The binder covers a cluster of cysteine-bearing loops, their short flanking strands and one face of a charged helix. This surface belongs to an archaeal protein containing a DNA-directed RNA polymerase II subunit RPB9-like zinc ribbon domain. All structures and binding effects here are computed, and none is measured.

Target: MVTADLRYCPECGGVMVYDRNSKLYTCSSCGISMNMQQIIEYQEKLRSEKERVEREKRKKEEYLEWWLSSKK

Starting antibody Fv: VH: DVQLVESGGGLVQPGGSRKLSCAASGFALSLYSMHWVRQAPEKGLEWVAYITRAGSIIYYADTVKGRFTISRDNPKNTLFLQMTSLRSEDTAMYYCARDGGDYDGPNTGLDVWGAGTTVTVSS VL: DIQLTQSPASLAVSLGQRVTISCRASESVTELGVSYLQWYQQKPGQPPKLLIYAGSNLHSGVPARFSGSGSGTDFSLNIHPVEEDDIAMYFCQQFFGGSSTFGGGTKLEIK

Co-folded model of the target and the binder:
């Protein structure tokens, strides 16, 4: 089986369909269109946001643990 | 624990309005596109609306287009459905659901659902 | 909108048997080998639960006795062996081309 070089939509995970004339990828599910640079930048932003959210969650968990031990 | 909790349902007269809320906990809503799905009593599922992570793309079912508005407040981790011009056929359990889609695979399923809130449109 | 027709509307089988539920779309929901068709299980009084996404991918935590197949317009959900916990409604759902629809549902009962 040959797996094409598929790109997935950073917005919804649908398959991006490439148009050679416009040089844009369009999501077959949600319809957003992006060029390759926009896809890469969106993926980077999303990865950074996931890391930020996980960091904030960990900080809240550590603060709560500290608070509960100090409020005894 | 990952959870969605809908609220704002109740009895409303035809032509009335109602705003539903969906509170997310255990995950950041900003990381996911979201859907509303409804189910009339003893009936099947009917998709209602979709909104992307930042709200840049929004879709509605033809049956609600022009009457319902989906929106999100990511800082408050809350999704909304504003309903207007309600009809008897809008009577249903309304669910909010998380779209599991991501850039590293074709995961387009609705992987987290709330328990729903009931809207009853009756004279 | 893409219409999804499920069959059968209901069925009853013995424990341990194989169940096949069909979902037919009015238009193809497959693009570049990726199918935008999901399967859900719903028990009375509960919200739906995702089983299969993108035609054939098993969602995390779902037993391997569930499987999905098909492409284009014809899809199937297979349950083998059927267990008592599988008594439920089953729905297919598509999200292709900017809109979503659900099939009419299939009720599974045990004889």
């Amino acid at each position: 089986m040959v797996t094409a070089d598929l790109r997935y939509c950073p917005e919804c995970g649908g398959v991006m369909v490439y148009d050679r004339n416009s040089k844009l990828y369009t999501c077959s599910s949600c319809g957003i269109s992006m060029n390759m640079q926009q896809i890469i930048e969106y993926q980077e932003k999303l990865r950074s946001e996931k890391e930020r959210v996980e960091r904030e969650k960990r900080k809240k968990e550590e603060y709560l643990e500290w608070w509960l031990s100090s409020k005894k | 624990d990952v959870q969605l909790v809908e609220s704002g349902g109740g009895l409303v007269q035809p032509g009335g309005s109602r705003k539903l809320s969906c509170a997310a906990s255990g995950f950041a809503l900003s990381l996911y596109s979201m859907h509303w799905v409804r189910q009339a009593p003893e009936k099947g599922l009917e998709w209602v609306a979709y909104i992307t992570r930042a709200g840049s793309i929004i879709y509605y079912a033809d049956t609600v287009k022009g009457r319902f508005t989906i929106s999100r407040d990511n800082p408050k981790n809350t999704l909304f459905l504003q309903m207007t011009s309600l009809r008897s056929e809008d009577t249903a359990m309304y669910y909010c659901a998380r779209d599991g889609g991501d850039y590293d695979g074709p995961n387009t399923g609705l992987d987290v659902w709330g328990a729903g809130t009931t809207v009853t449109v009756s004279s | 909108d893409i219409q999804l027709t499920q069959s059968p509307a209901s069925l009853a089988v013995s424990l341990g048997q194989r169940v096949t539920i069909s979902c037919r779309a009015s238009e193809s929901v497959t693009e570049l080998g990726v199918s935008y068709l999901q399967w859900y299980q719903q028990k009375p009084g509960q919200p739906p639960k995702l089983l299969i996404y993108a035609g054939s991918n098993l969602h995390s935590g779902v037993p391997a006795r569930f499987s999905g197949s098909g492409s284009g317009t014809d899809f199937s959900l297979n349950i083998h062996p059927v267990e008592e916990d599988d008594i439920a409604m089953y729905f297919c759902q598509q999200f292709f081309g900017g809109s979503s629809t659900f099939g009419g549902g299939t009720k599974l009962e045990i004889k």

H: and L: mark heavy- and light-chain residues, and unprefixed residues are the target's. Numbering is sequential along each chain.

## Candidate 1

H:A54T/H:Y103D/H:T108I alters a tyrosine lying against Pro10, Gln43 and Leu46, while H:Ala54 and H:Thr108 only graze Glu11 and Cys12. The candidate scores below the starting design. It has no reliably modelled pose, so contacts cannot explain the drop.

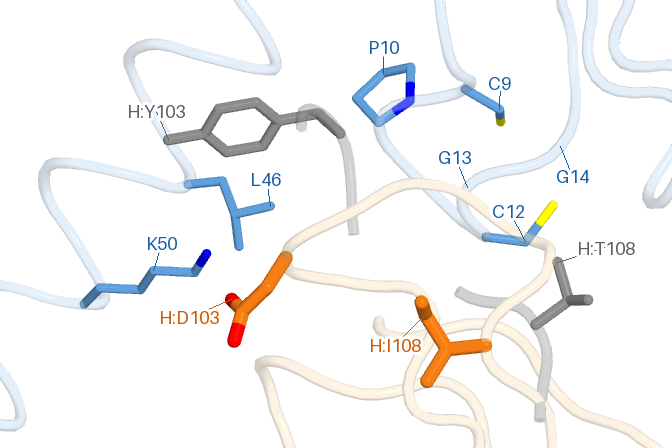
H:Y103D/H:T108I overlaid on the earlier pose near Pro10, Cys12 and Leu46, with old side chains gray, new ones orange and target residues blue. Each close-up shows one of several predicted models, with close polar atoms joined by dashes; a bond that most other predictions lack is treated as absent in the text.

## Candidate 2

H:I57R replaces a CDR-H2 isoleucine resting on Ile32. It is predicted to boost binding and becomes the running best. Arginine keeps that contact, reaches Cys30 and hydrogen-bonds to the Gly31 backbone, probably because it combines a long nonpolar stem with a polar tip.

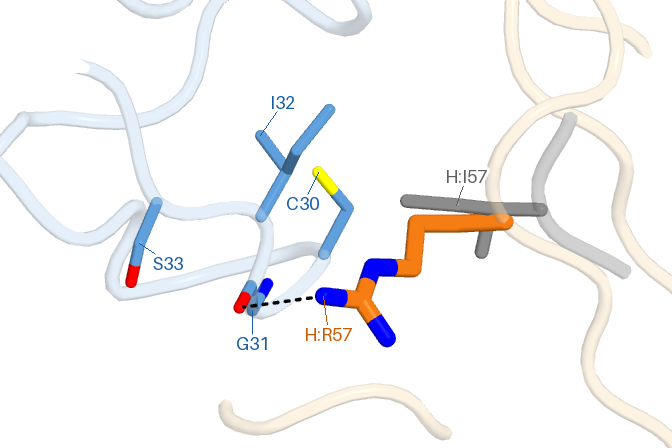
H:I57R beside Cys30, Gly31 and Ile32.

## Candidate 3

H:R53I/H:R57I undoes that edit and replaces H:Arg53, which hydrogen-bonds to the Pro10 and Glu11 backbone. The pair scores far below the running best, without a dependable pose. Only H:R53I separates it from the starting design, which suggests that this loop needs polar bonds isoleucine's side chain cannot make.

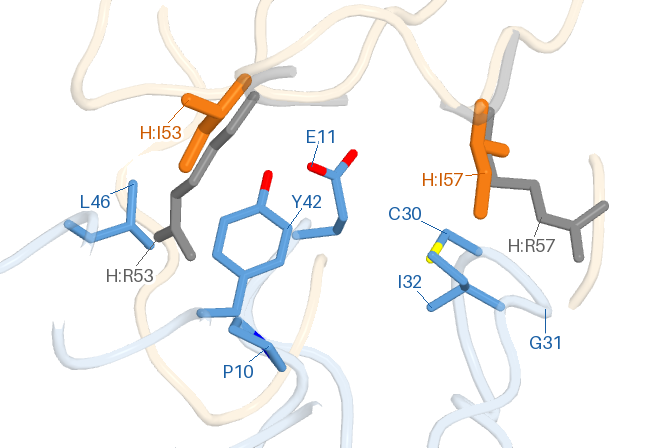
H:R53I/H:R57I overlaid on the earlier pose near Pro10, Glu11 and Ile32.

## Candidate 4

In H:S33M/L:F96Y, the CDR-H1 serine bonds to the Glu11 backbone and the CDR-L3 phenylalanine brushes Ser28. The candidate scores above the running best and replaces it. Methionine meets Cys12, tyrosine sits more firmly against Ser28, and H:Asn107 gains a bond to the Cys12 backbone. Closer packing around the cysteine loops may explain the gain, though neither edit is tested alone.

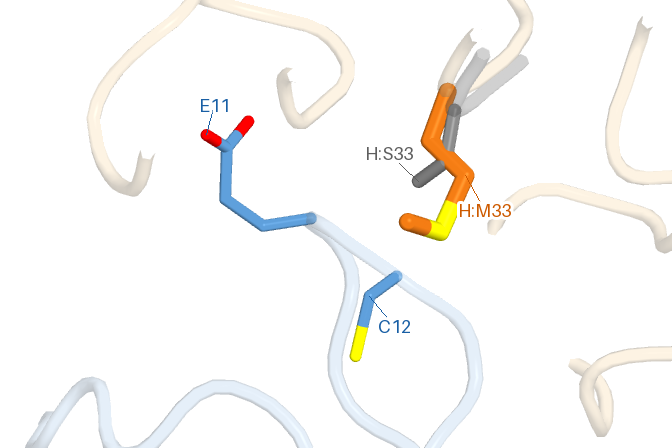
H:S33M beside Glu11 and Cys12.

## Candidate 5

H:S30T/H:G101V changes a serine hydrogen-bonded to Glu49 and a CDR-H3 glycine with no lasting contact. Together they are predicted to diminish binding. Valine reaches Cys12, but threonine only skims Glu49 and H:Asp102 loses its salt bridge to Lys50. A branched residue in place of glycine may reshape the loop.

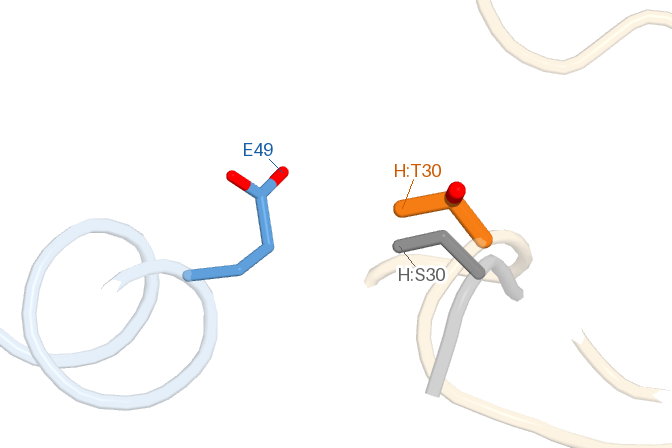
H:S30T beside Glu49.

## Candidate 6

H:S30T/H:A54D/H:D99Y revisits the serine at Glu49, along with an alanine whose backbone bonds to Glu11 and a CDR-H3 aspartate without a steady partner. This set scores above the running best and is carried forward. Threonine holds Glu49, H:Asp54 forms a salt bridge with Lys45, and H:Tyr99 covers Cys12. The added charge pair and aromatic packing are both plausible contributors.

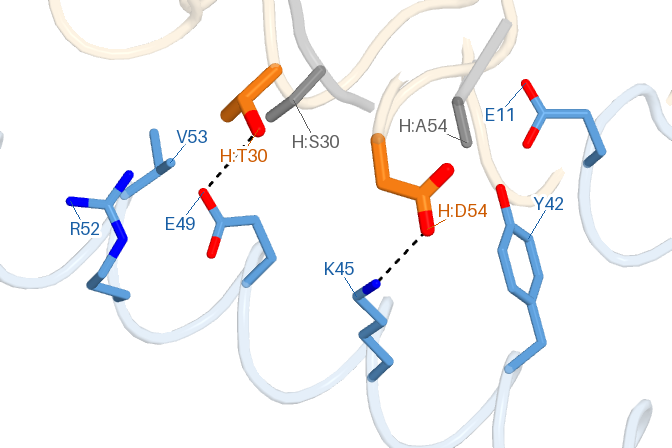
H:S30T/H:A54D near Glu11, Lys45 and Glu49.

## Candidate 7

H:T52N/H:R57D alters a threonine touching Glu11 and the arginine that now contacts Ile32 and bonds to the target's Ser33 backbone. The result scores below the running best. Asparagine adds a hydrogen bond to Glu11, while aspartate keeps only the Ile32 contact. Another negative charge in CDR-H2 may be unwelcome near Glu11, but either edit could be responsible.

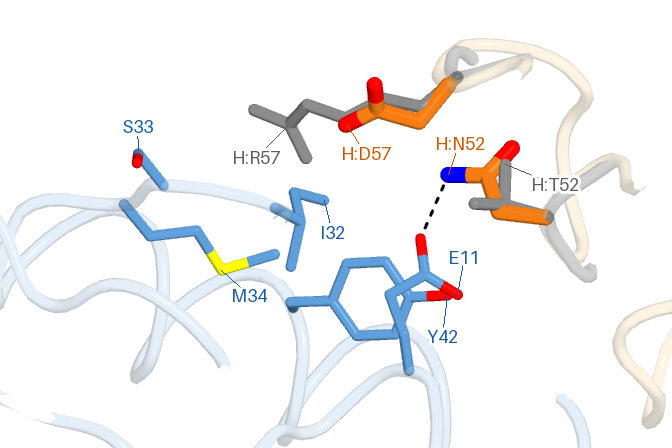
H:T52N/H:R57D near Glu11, Ile32 and Ser33.

## Candidate 8

H:A28G/H:R53N/H:R57K changes the alanine against Val53, the arginine spanning Glu11 and Leu46, and the arginine at Ile32. It is predicted to diminish binding sharply. Lysine retains Ile32 and asparagine bonds to Tyr42, but H:Asn53 misses Leu46, glycine lets go of Val53, and nearby residues lose contacts with Glu49 and Lys50. A looser hold on the helix is the likely cost.

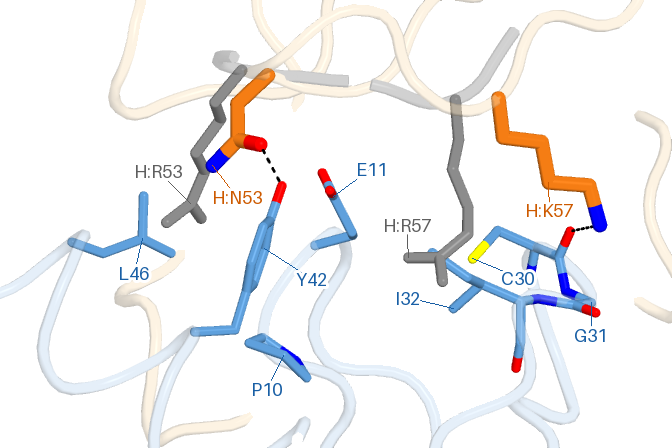
H:R53N/H:R57K near Glu11, Ile32, Tyr42 and Leu46.

## Candidate 9

H:T30S/L:S99G reverts the threonine bonded to Glu49 and trims a CDR-L3 serine that just reaches Ser29. It scores about level with the running best, which stays. H:Ser30 makes the same Glu49 contacts, and L:Gly99 makes no stable ones. Either small hydroxyl residue seems to serve at Glu49.

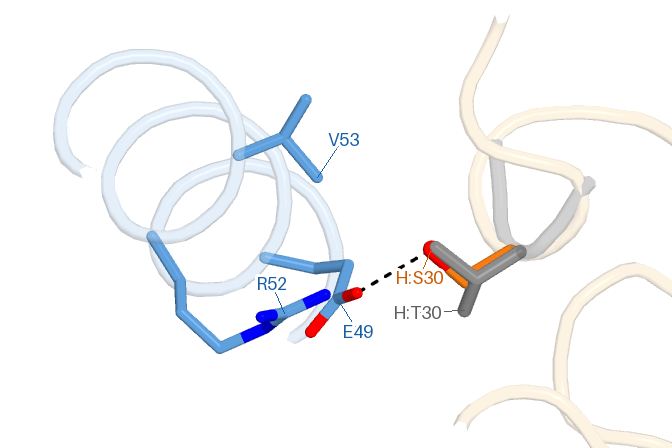
H:T30S near Glu49, Arg52 and Val53.

## Candidate 10

L:Y36W/L:F95Y changes two aromatics. The CDR-L1 tyrosine lies across Gly14, Ser28 and Ser29 and bonds to the Val15 backbone, while the CDR-L3 phenylalanine contacts Ser29 and Cys30. The candidate scores below the running best. Tryptophan shifts toward Tyr8, losing the Val15 bond and both serines, and L:Tyr95 trades Cys30 for Cys12. The larger rings may displace the binder, since heavy-chain contacts with the helix also slip.

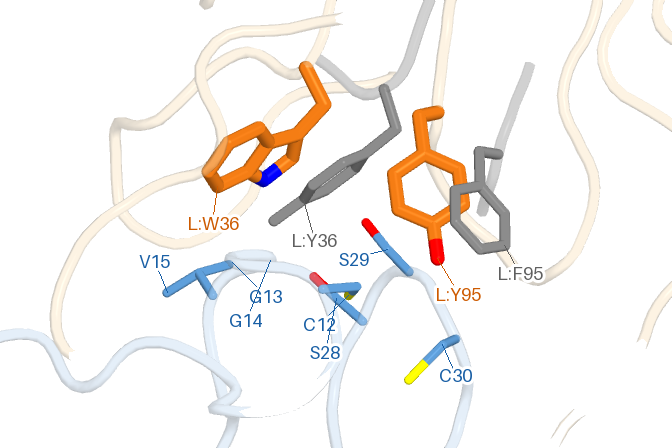
L:Y36W/L:F95Y near Gly14, Val15, Ser28, Ser29 and Cys30.

## Candidate 11

H:R57N/H:Y103D replaces the arginine at Ile32 and Ser33 and the CDR-H3 tyrosine now lying against Lys50. The pair is predicted to boost binding and becomes the running best. Aspartate forms a salt bridge with Lys50, asparagine keeps Ile32, and H:Tyr59 gains a bond to the Gly31 backbone. Charge pairing plausibly helps. H:Y103D also appears in candidate 1, so its effect may depend on the accompanying residues.

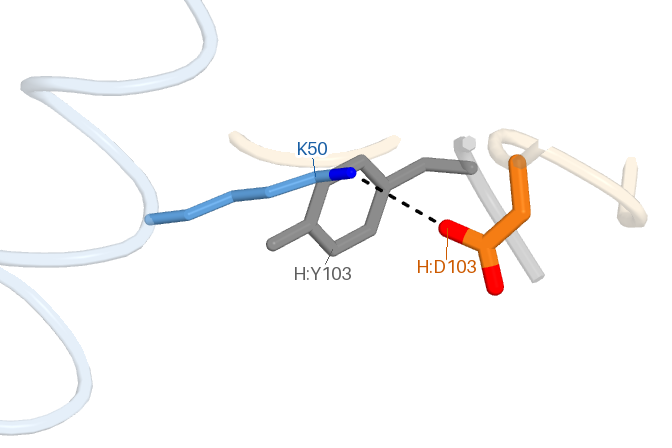
H:Y103D beside Lys50.

## Candidate 12

L:Y36K replaces the tyrosine that spans Gly14, Ser28 and Ser29 and bonds to Val15. On its own, it scores far below the running best. Lysine retains only Ser29. A flexible, charged chain probably cannot reproduce a flat ring whose hydroxyl reaches the target's backbone.

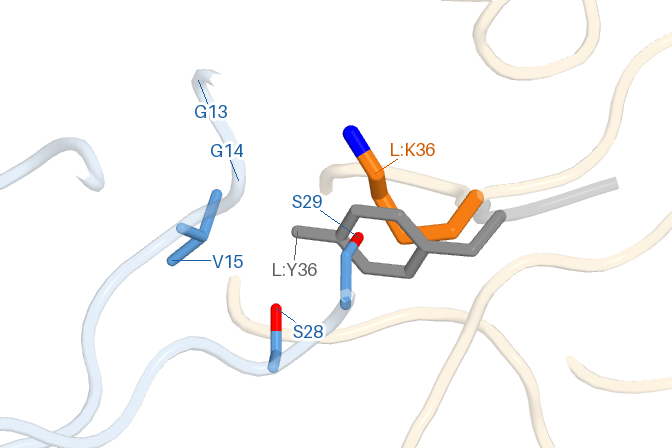
L:Y36K near Gly14, Val15, Ser28 and Ser29.

## Candidate 13

H:M33Y exchanges the methionine that now touches Glu11 and Cys30. A large drop follows: this edit is predicted to diminish binding substantially. Tyrosine keeps Glu11 but meets Cys12 instead of Cys30, and H:Asp54 packs less closely with Lys45. A rigid ring may fit poorly where methionine can bend between the loops.

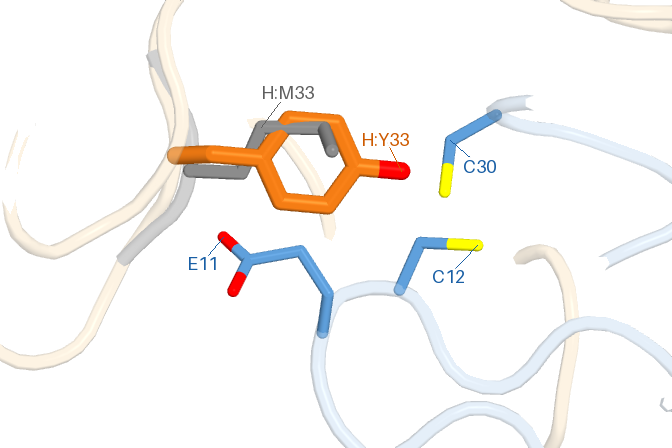
H:M33Y near Glu11, Cys12 and Cys30.

## Candidate 14

H:L31Y/H:S56E/L:F95V alters the leucine nestled among Glu49, Lys50 and Val53, a serine at the edge of Tyr42, and the phenylalanine at Ser29 and Cys30. It scores far below the running best. No trustworthy pose emerges, leaving the cause unresolved.

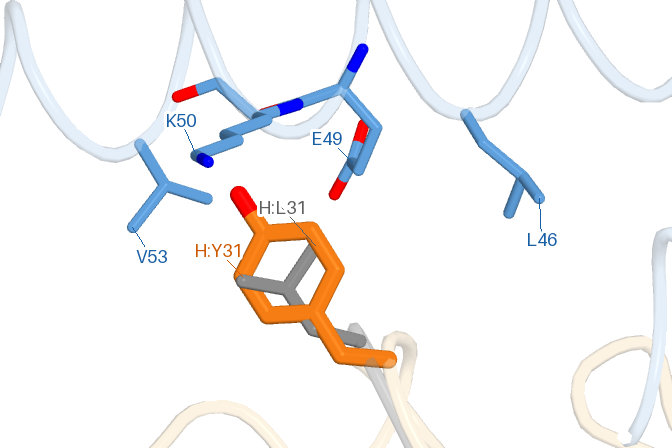
H:L31Y overlaid on the earlier pose near Glu49, Lys50 and Val53.

## Candidate 15

L:Y36R/L:F95L removes both the ring bonded to Val15 and the ring against Ser29 and Cys30. The edits are predicted to diminish binding greatly. Arginine bonds to Ser29 and the Cys12 backbone but loses Val15 and Ser28, while leucine keeps only its backbone bond to Ser29. New polar contacts apparently do not make up for the lost aromatic fit.

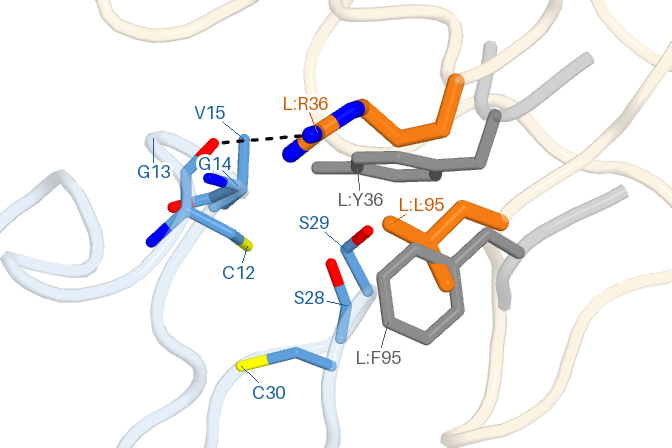
L:Y36R/L:F95L near Cys12, Val15, Ser29 and Cys30.

## Candidate 16

H:Y99M/L:G97T replaces the tyrosine that covers Cys12 and bonds to its backbone, plus a glycine paired backbone to backbone with Ser28 and Ser29. The candidate scores far below the running best, and its pose is uncertain. Methionine lacks the hydroxyl and threonine could crowd the backbone pairing, but neither explanation is tested separately.

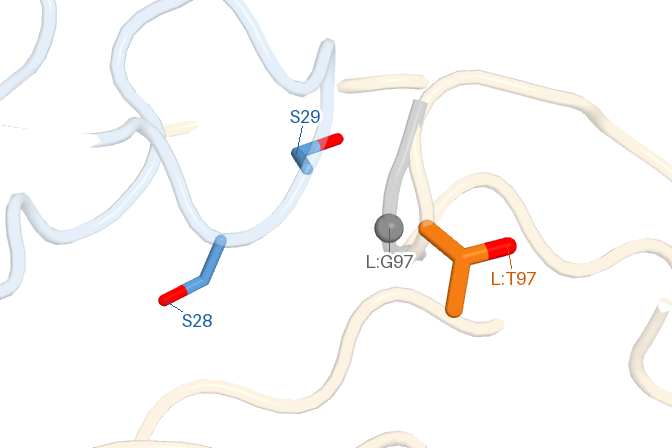
L:G97T overlaid on the earlier pose beside Ser28 and Ser29.

## Candidate 17

H:Y50F/H:R53Y/L:F95Y changes a tyrosine bonded to the Cys30 backbone, the arginine at Glu11 and Leu46, and the phenylalanine at Ser29 and Cys30. This combination scores far below the running best. The model settles on no reliable pose, so lost backbone bonds are only a possible cause.

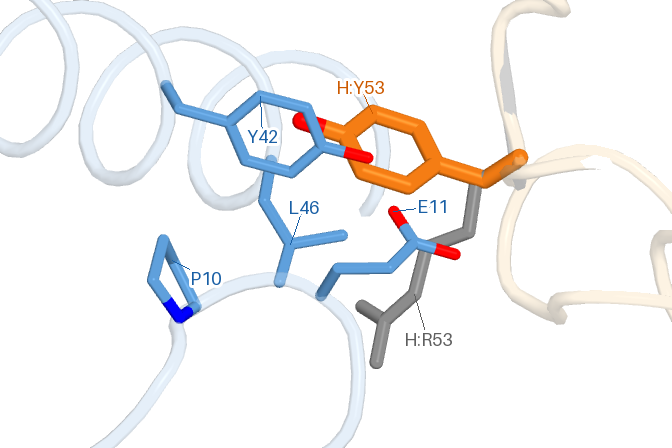
H:R53Y overlaid on the earlier pose near Glu11, Tyr42 and Leu46.

## The resulting design

Candidate 11 is the overall best, scoring far above the starting design with a confidently predicted interface. Relative to the start, it carries H:S30T/H:S33M/H:A54D/H:I57N/H:D99Y/H:Y103D/L:F96Y.

Final sequence: VH: DVQLVESGGGLVQPGGSRKLSCAASGFALTLYMMHWVRQAPEKGLEWVAYITRDGSNIYYADTVKGRFTISRDNPKNTLFLQMTSLRSEDTAMYYCARYGGDDDGPNTGLDVWGAGTTVTVSS VL: DIQLTQSPASLAVSLGQRVTISCRASESVTELGVSYLQWYQQKPGQPPKLLIYAGSNLHSGVPARFSGSGSGTDFSLNIHPVEEDDIAMYFCQQFYGGSSTFGGGTKLEIK

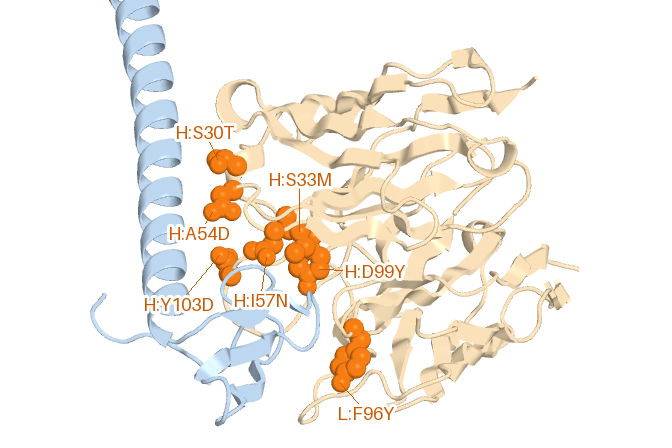
The final complex, with the target pale blue, the binder pale orange and side chains that differ from the start as orange spheres.

## What the target wants

At the cysteine loops, the predictions favor close packing combined with hydrogen bonds to exposed backbone. L:Tyr36 bonds to Val15, H:Tyr99 to Cys12, H:Tyr50 to Cys30, H:Tyr59 to Gly31 and H:Arg53 to Glu11. Flexible H:Met33 fits between the loops, while L:Phe95, L:Gly97 and L:Gly98 hold the Ser28–Cys30 turn. Position H:57 accommodates arginine or asparagine against Ile32.

Along the helix, they favor matched charges, with H:Asp54 facing Lys45 and H:Asp103 facing Lys50. Serine or threonine at H:30 suits Glu49, and aliphatic H:Ala28 and H:Leu31 cover Val53.

The clearest things to avoid are lysine at L:36 and tyrosine at H:33, each predicted to weaken binding greatly on its own. Every candidate that replaces H:Arg53, L:Phe95 or L:Gly97 also scores lower, though always alongside other edits, so the predictions favor keeping those residues with less certainty.